The target is 30S ribosomal protein S24e.

Target sequence: MKKESKILTLHPEGKKGVNISLTRYEQIKKFIIDTVRTKKEISFGALADLAVSKLTGKFDGKVTWYIVTVKLDLEARRMIERIPGTSPHQLRIPAKKPTDPKK

Starting minibinder sequence: SEQRQRDLVYEAMEDVNALLVDPNAREELLAAARRAVDRLRRRGVSRRTIRFFVAFLADFRPEEAAEFWALVD

Folding the sequences together gives this model.
């Protein structure tokens, strides 16, 4: 039998994270990153609704709880970011340096 | 709009998520849930949408369900 691995999630404000299954973390992380990249910009609530719609019945766990927990971790790791000045939160993949800053 | 209110509920879940899985955090969880409901009310979130948030809490921790539902009155 494979040994279950865990990951301690991070929080962008330095609050305590939680230890969760690495397998479940990776499944939710992939979903979040793929969705945010594809949509380019999406609110957190819309992302969460999509996760419930697409993963219920396929994911071993409470989808809503995991989407919130992993989203916070990815923000803390700067793999996704909140677009400044948005409320409710709009999320995007952080920009890398542009190839040409002026056109 | 209904989407804006649901967005605010998902953001409120951020304040309680770690507490939901800590069996020793009952009092802290109840206090955080009360604060979250109060913030949702102040931001104009409807009672129906606040009930969505409370249902999430009660489903995750059924042993505290009565206390969670009391937050809605």

All structures and all changes in binding described here are computational predictions, and none has been checked by experiment.

## Variant 1: Arg6Glu

Arg6Glu, in the binder's first helix, is predicted to weaken binding greatly. Arg6 forms a salt bridge with target Asp49, whereas the glutamate only grazes target Gly45. Despite some new contacts elsewhere, binder Asp7 loses its hydrogen bonds to target Ser43 and Gly45, and binder Tyr10 loses its bond to target Asp49. Reversing the charge beside that aspartate probably unsettles the whole patch. The starting design is retained.

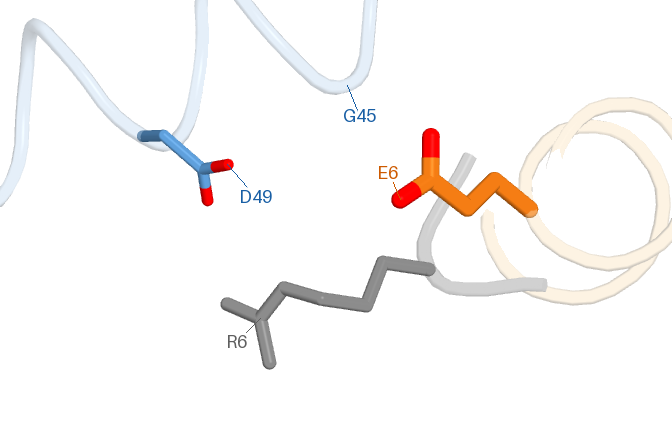
Arg6Glu with target Gly45 and Asp49, showing the old side chain in gray, the new one in orange and target residues in blue. These views use one predicted model apiece and draw its polar contacts as dashes; the text follows the consensus of the predictions, so the two can differ.

## Variant 2: Phe60Val

Phe60Val, in the third helix, is predicted to improve binding. Phenylalanine rests against target Lys62 and Trp65, and valine keeps only the Trp65 contact. Elsewhere, binder Asn17, Ala18 and Asp59 gain packing against target Leu72, Lys15 and Lys62, respectively, while a few first-helix contacts disappear. The smaller hydrophobic side chain may let the binder settle more favorably. The mutation is carried forward.

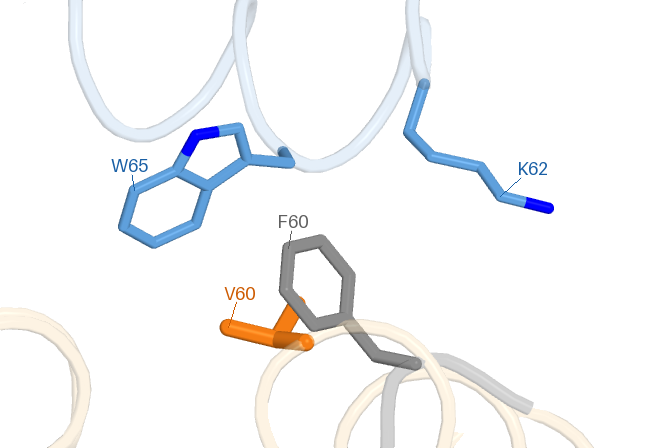
Phe60Val with target Lys62 and Trp65.

## Variant 3: Ala18Asp

Ala18Asp, in the first helix, is predicted to be neutral relative to the best design so far. Both residues lie against target Lys15, but the added carboxylate forms no salt bridge with it, which may explain the lack of benefit. Alanine stays.

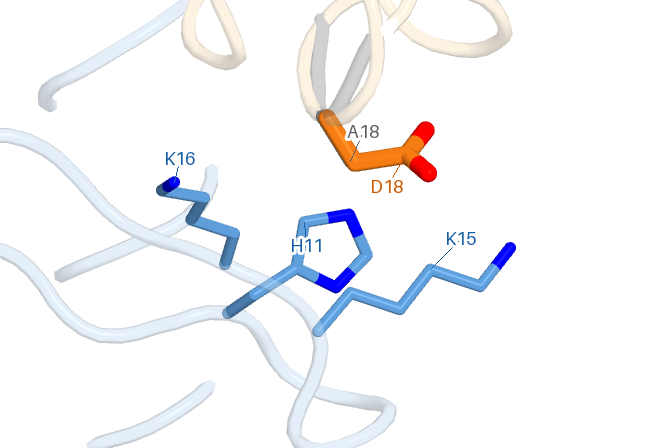
Ala18Asp with target His11, Lys15 and Lys16.

## Variant 4: Val21Asn

Val21Asn, at the end of the first helix, is computed to be favorable. Valine touches target Lys16, Val18 and Trp65. Asparagine gives up Lys16 but keeps the others and adds a hydrogen bond to Trp65. Tryptophan offers a polar NH as well as a broad ring, so a small amide that both packs and hydrogen-bonds plausibly suits it. This becomes the best design so far.

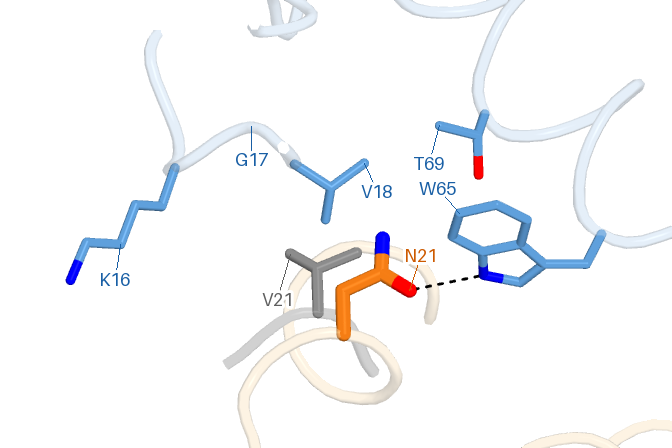
Val21Asn with target Lys16, Gly17, Val18, Trp65 and Thr69.

## Variant 5: Asp59Ser

In the third helix, Asp59Ser is predicted to be harmless. The salt bridge to target Lys62 gives way to a marginal contact, suggesting that this ion pair contributes little, as is common on protein surfaces. With no gain, the mutation is not adopted.

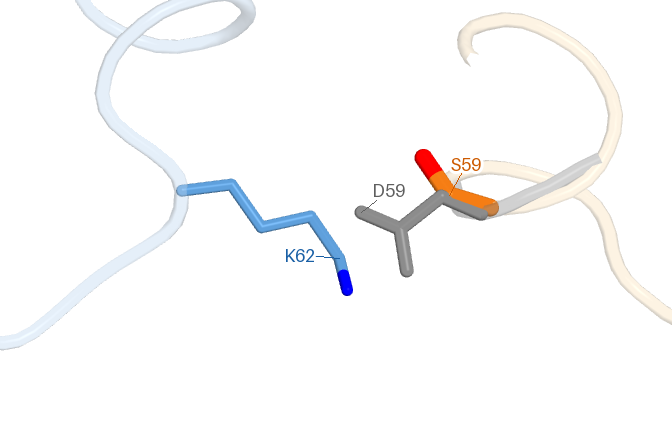
Asp59Ser with target Lys62.

## Variant 6: Glu14Phe

Glu14Phe, in the first helix, is predicted to impair binding severely. The ring preserves glutamate's packing against target Phe44, Lys71 and Leu72 and also reaches Val68, but it cannot form the salt bridge to Lys71. Hydrogen bonds from binder Asp7 to target Ser43 and from binder Glu11 to the target His89 backbone also vanish. Extra hydrophobic contact apparently cannot repay these polar losses, and Glu14 is retained.

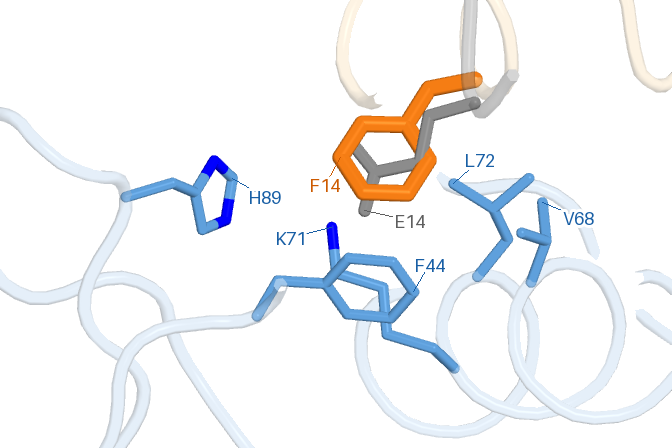
Glu14Phe with target Phe44, Val68, Lys71, Leu72 and His89.

## Variant 7: Glu11Asp

Shortening a first-helix acid with Glu11Asp is predicted to be neutral. Glutamate lies against target His89 and hydrogen-bonds to its backbone. Aspartate loses that packing but makes its own hydrogen bond to His89, which seems an adequate substitute. The design keeps Glu11.

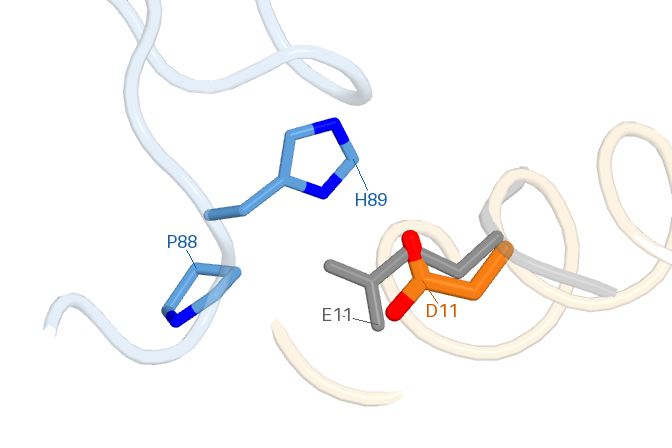
Glu11Asp with target Pro88 and His89.

## Variant 8: Leu20Ser

Leu20Ser, late in the first helix, is predicted to be harmful. In the best design so far, leucine only brushes target Trp65, and serine makes no persistent target contact. So small a contact change hardly explains the result, although leucine may help stabilize the binder's own helix. Leucine is kept.

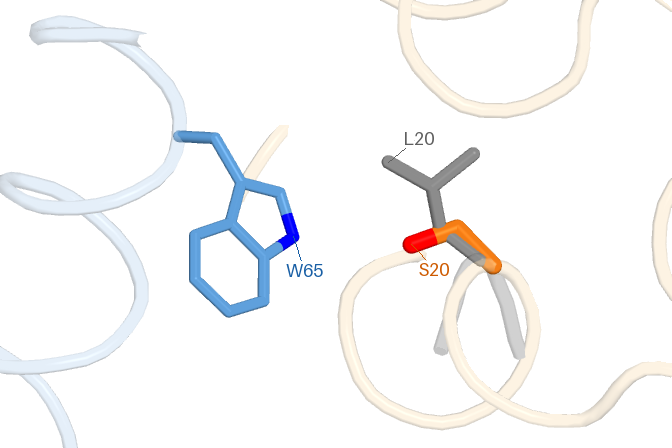
Leu20Ser with target Trp65.

## Variant 9: Arg35Ala

Arg35Ala, in the second helix, is computed to leave binding essentially unchanged. Neither side chain has a lasting contact with the target, consistent with a position outside the interface. The mutation is not carried forward.

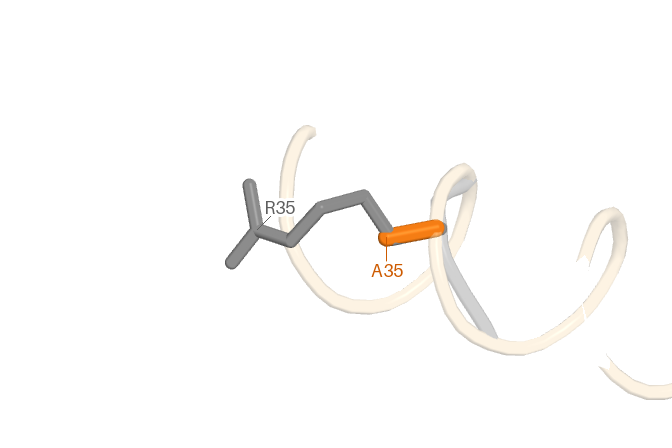
Arg35Ala, with no target residue near enough to be drawn.

## Variant 10: Met13Thr

The first-helix mutation Met13Thr is predicted to be strongly deleterious. Methionine packs against target Thr64, whereas threonine merely skims target Val68. Binder Glu14, Asn17 and Ala18 also lose packing against target Lys71, Leu72 and Lys15, respectively. A short, branched side chain probably lacks the reach to seat this stretch of helix. Met13 remains.

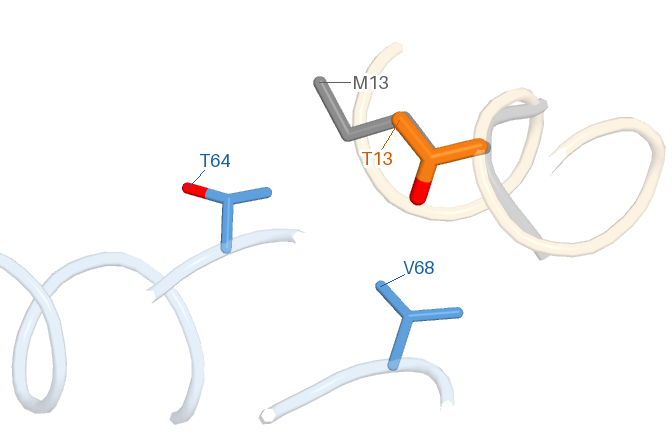
Met13Thr with target Thr64 and Val68.

## Variant 11: Asn17His

Asn17His, also in the first helix, is predicted to be harmless. Like asparagine, histidine contacts target Val68 and Leu72 and hydrogen-bonds to target Thr69. It appears to fill the same role, and its added packing against Thr69 brings no clear advantage. Asparagine is retained.

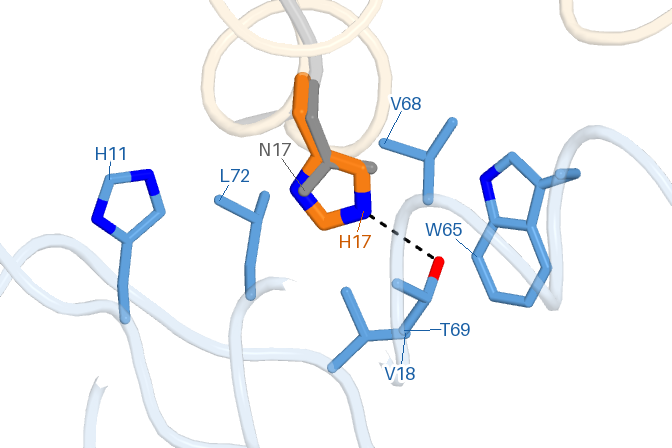
Asn17His with target His11, Val18, Trp65, Val68, Thr69 and Leu72.

## Variant 12: Tyr10Leu

Tyr10Leu, in the first helix, is predicted to weaken binding. Tyrosine covers target Phe44, Gly45, Ala48 and Asp49 and hydrogen-bonds to Asp49. Leucine keeps the nonpolar part of this patch but loses both interactions with the aspartate. Hydrophobic bulk therefore seems to do only part of tyrosine's job, and the mutation is dropped.

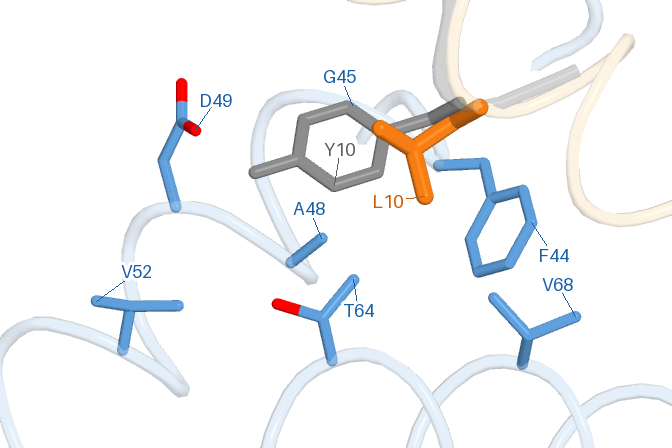
Tyr10Leu with target residues including Phe44, Gly45, Ala48 and Asp49.

## Variant 13: Gln3Val

Near the binder's N terminus, Gln3Val is predicted to be neutral. Glutamine makes only glancing contact with target Ser43, Gly45, Ala46 and Asp49, and valine has no stable contact. There is probably little to lose at this edge of the interface. Gln3 stays.

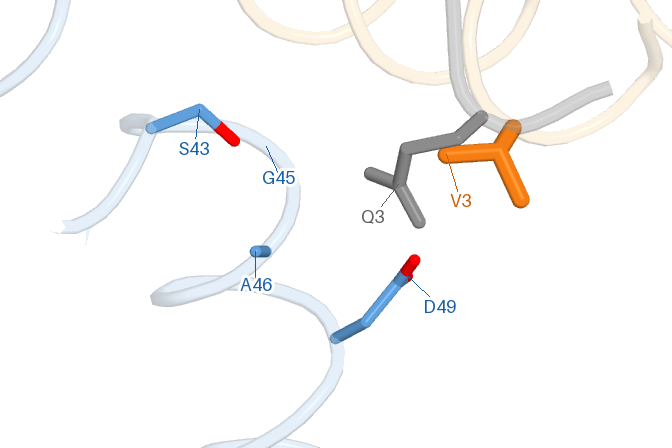
Gln3Val with target Ser43, Gly45, Ala46 and Asp49.

## Variant 14: Tyr10Gln

Tyr10Gln is computed to be highly unfavorable. The binder adopts a different pose, in which glutamine lies against target Val68 and Leu72, away from tyrosine's patch around target Phe44 and Asp49. Glutamine can form hydrogen bonds, but it presumably lacks the nonpolar surface with which tyrosine or leucine holds the original placement. The best design so far is unchanged.

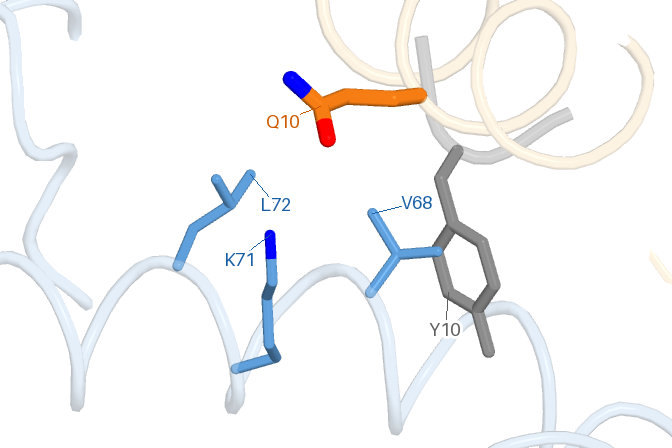
Tyr10Gln with target Val68, Lys71 and Leu72, the old binder superimposed on the new pose.

## Variant 15: Glu14Asp

Glu14Asp is predicted to strengthen binding. Aspartate gives up packing against target Phe44, Lys71 and Leu72, but it keeps the Lys71 salt bridge and adds one to target Arg82. The like-charged target Glu75 remains close. Elsewhere, binder Asp22 gains a salt bridge to target Lys16, while binder Asp59 loses its bridge to target Lys62. Together with Glu14Phe, this suggests that well-placed negative charge matters more here than contact area. The mutation joins Phe60Val and Val21Asn in the best design so far.

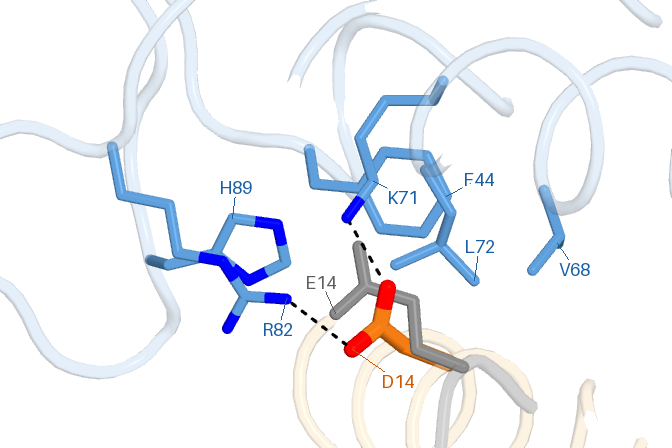
Glu14Asp with target Phe44, Val68, Lys71, Leu72, Arg82 and His89.

## Variant 16: Asn21Thr

Asn21Thr is predicted to impair binding. Threonine still touches target Trp65, but it loses the hydrogen bond to that residue and the contact with target Val18. Polarity alone seems insufficient, with the reach and geometry of the amide likely making the difference. Asn21 is kept.

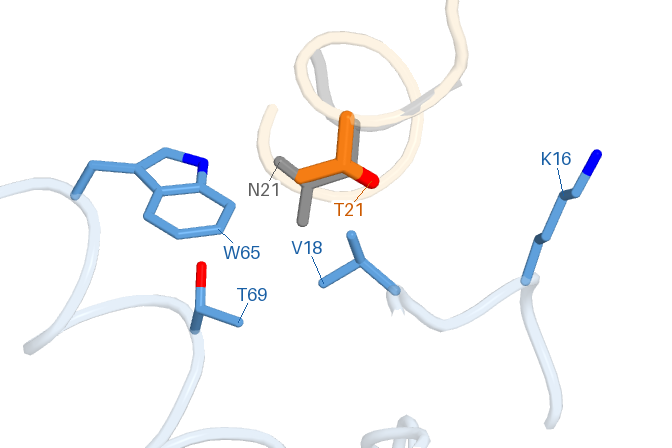
Asn21Thr with target Lys16, Val18, Trp65 and Thr69.

## Variant 17: Glu11Val

Glu11Val is predicted to be very harmful. In the best design so far, glutamate packs against target Pro88 and His89 and hydrogen-bonds to both the backbone and side chain of His89. Valine scarcely reaches either residue, and a new hydrogen bond from binder Arg4 to the target Ser87 backbone does not compensate. Given the neutral prediction for aspartate, this target loop appears to need a hydrogen-bonding partner. The mutation is discarded.

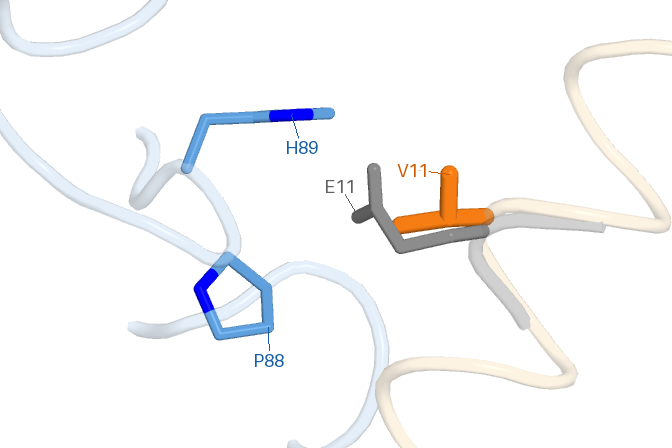
Glu11Val with target Pro88 and His89.

## Variant 18: Tyr10Glu

Tyr10Glu is predicted to weaken binding sharply. The binder shifts to another pose, and glutamate finds no lasting target contact to replace those of tyrosine. As with glutamine, the loss of nonpolar surface is a likely cause, and repulsion from target Asp49 may add to it. Tyr10 is retained.

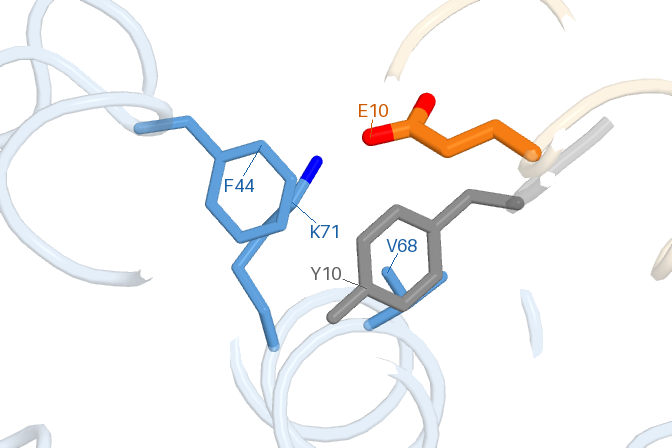
Tyr10Glu with target Phe44, Val68 and Lys71, the old binder superimposed on the new pose.

## The best design and what the predictions favor

The best design overall carries Glu14Asp, Val21Asn and Phe60Val. It is predicted to bind far better than the starting design, and its interface is modelled with confidence.

Final sequence: SEQRQRDLVYEAMDDVNALLNDPNAREELLAAARRAVDRLRRRGVSRRTIRFFVAFLADVRPEEAAEFWALVD

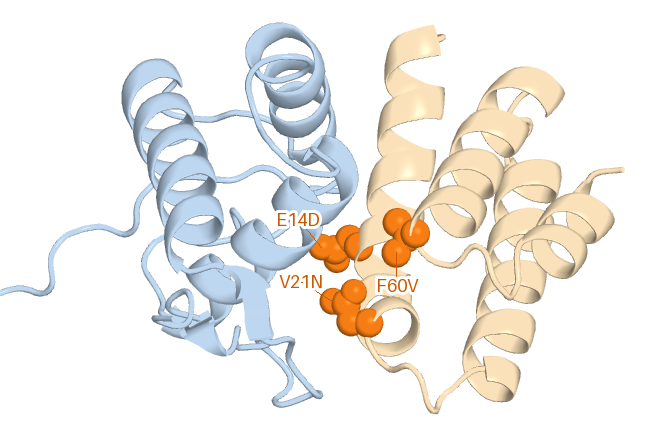
The whole final complex, with the target in pale blue, the binder in pale orange and the side chains that differ from the start as orange spheres.

The predictions favor an interface carried mainly by the binder's first helix. At its N-terminal end, they favor arginine at position 6 to pair with target Asp49, and tyrosine at position 10 to cover target Phe44, Gly45 and Ala48 while hydrogen-bonding to the same aspartate. Position 11 suits an acid that hydrogen-bonds to target His89, position 13 a long hydrophobic side chain that reaches target Thr64, and position 14 a short acid that pairs with target Lys71 and Arg82.

Farther along the binder, asparagine or histidine at position 17 serves target Thr69. Around target Trp65, the predictions favor leucine at binder position 20, asparagine at 21 and valine over phenylalanine at 60. Binder Phe56 also packs there, although no variant tests it. Positions 3, 18, 35 and 59 tolerate the substitutions tried.

The changes to avoid, according to the predictions, are charge reversal at binder position 6, loss of the tyrosine at 10 (especially to glutamine or glutamate), hydrophobic replacement of the acids at 11 and 14, and small hydroxyl-bearing side chains at 13, 20 and 21.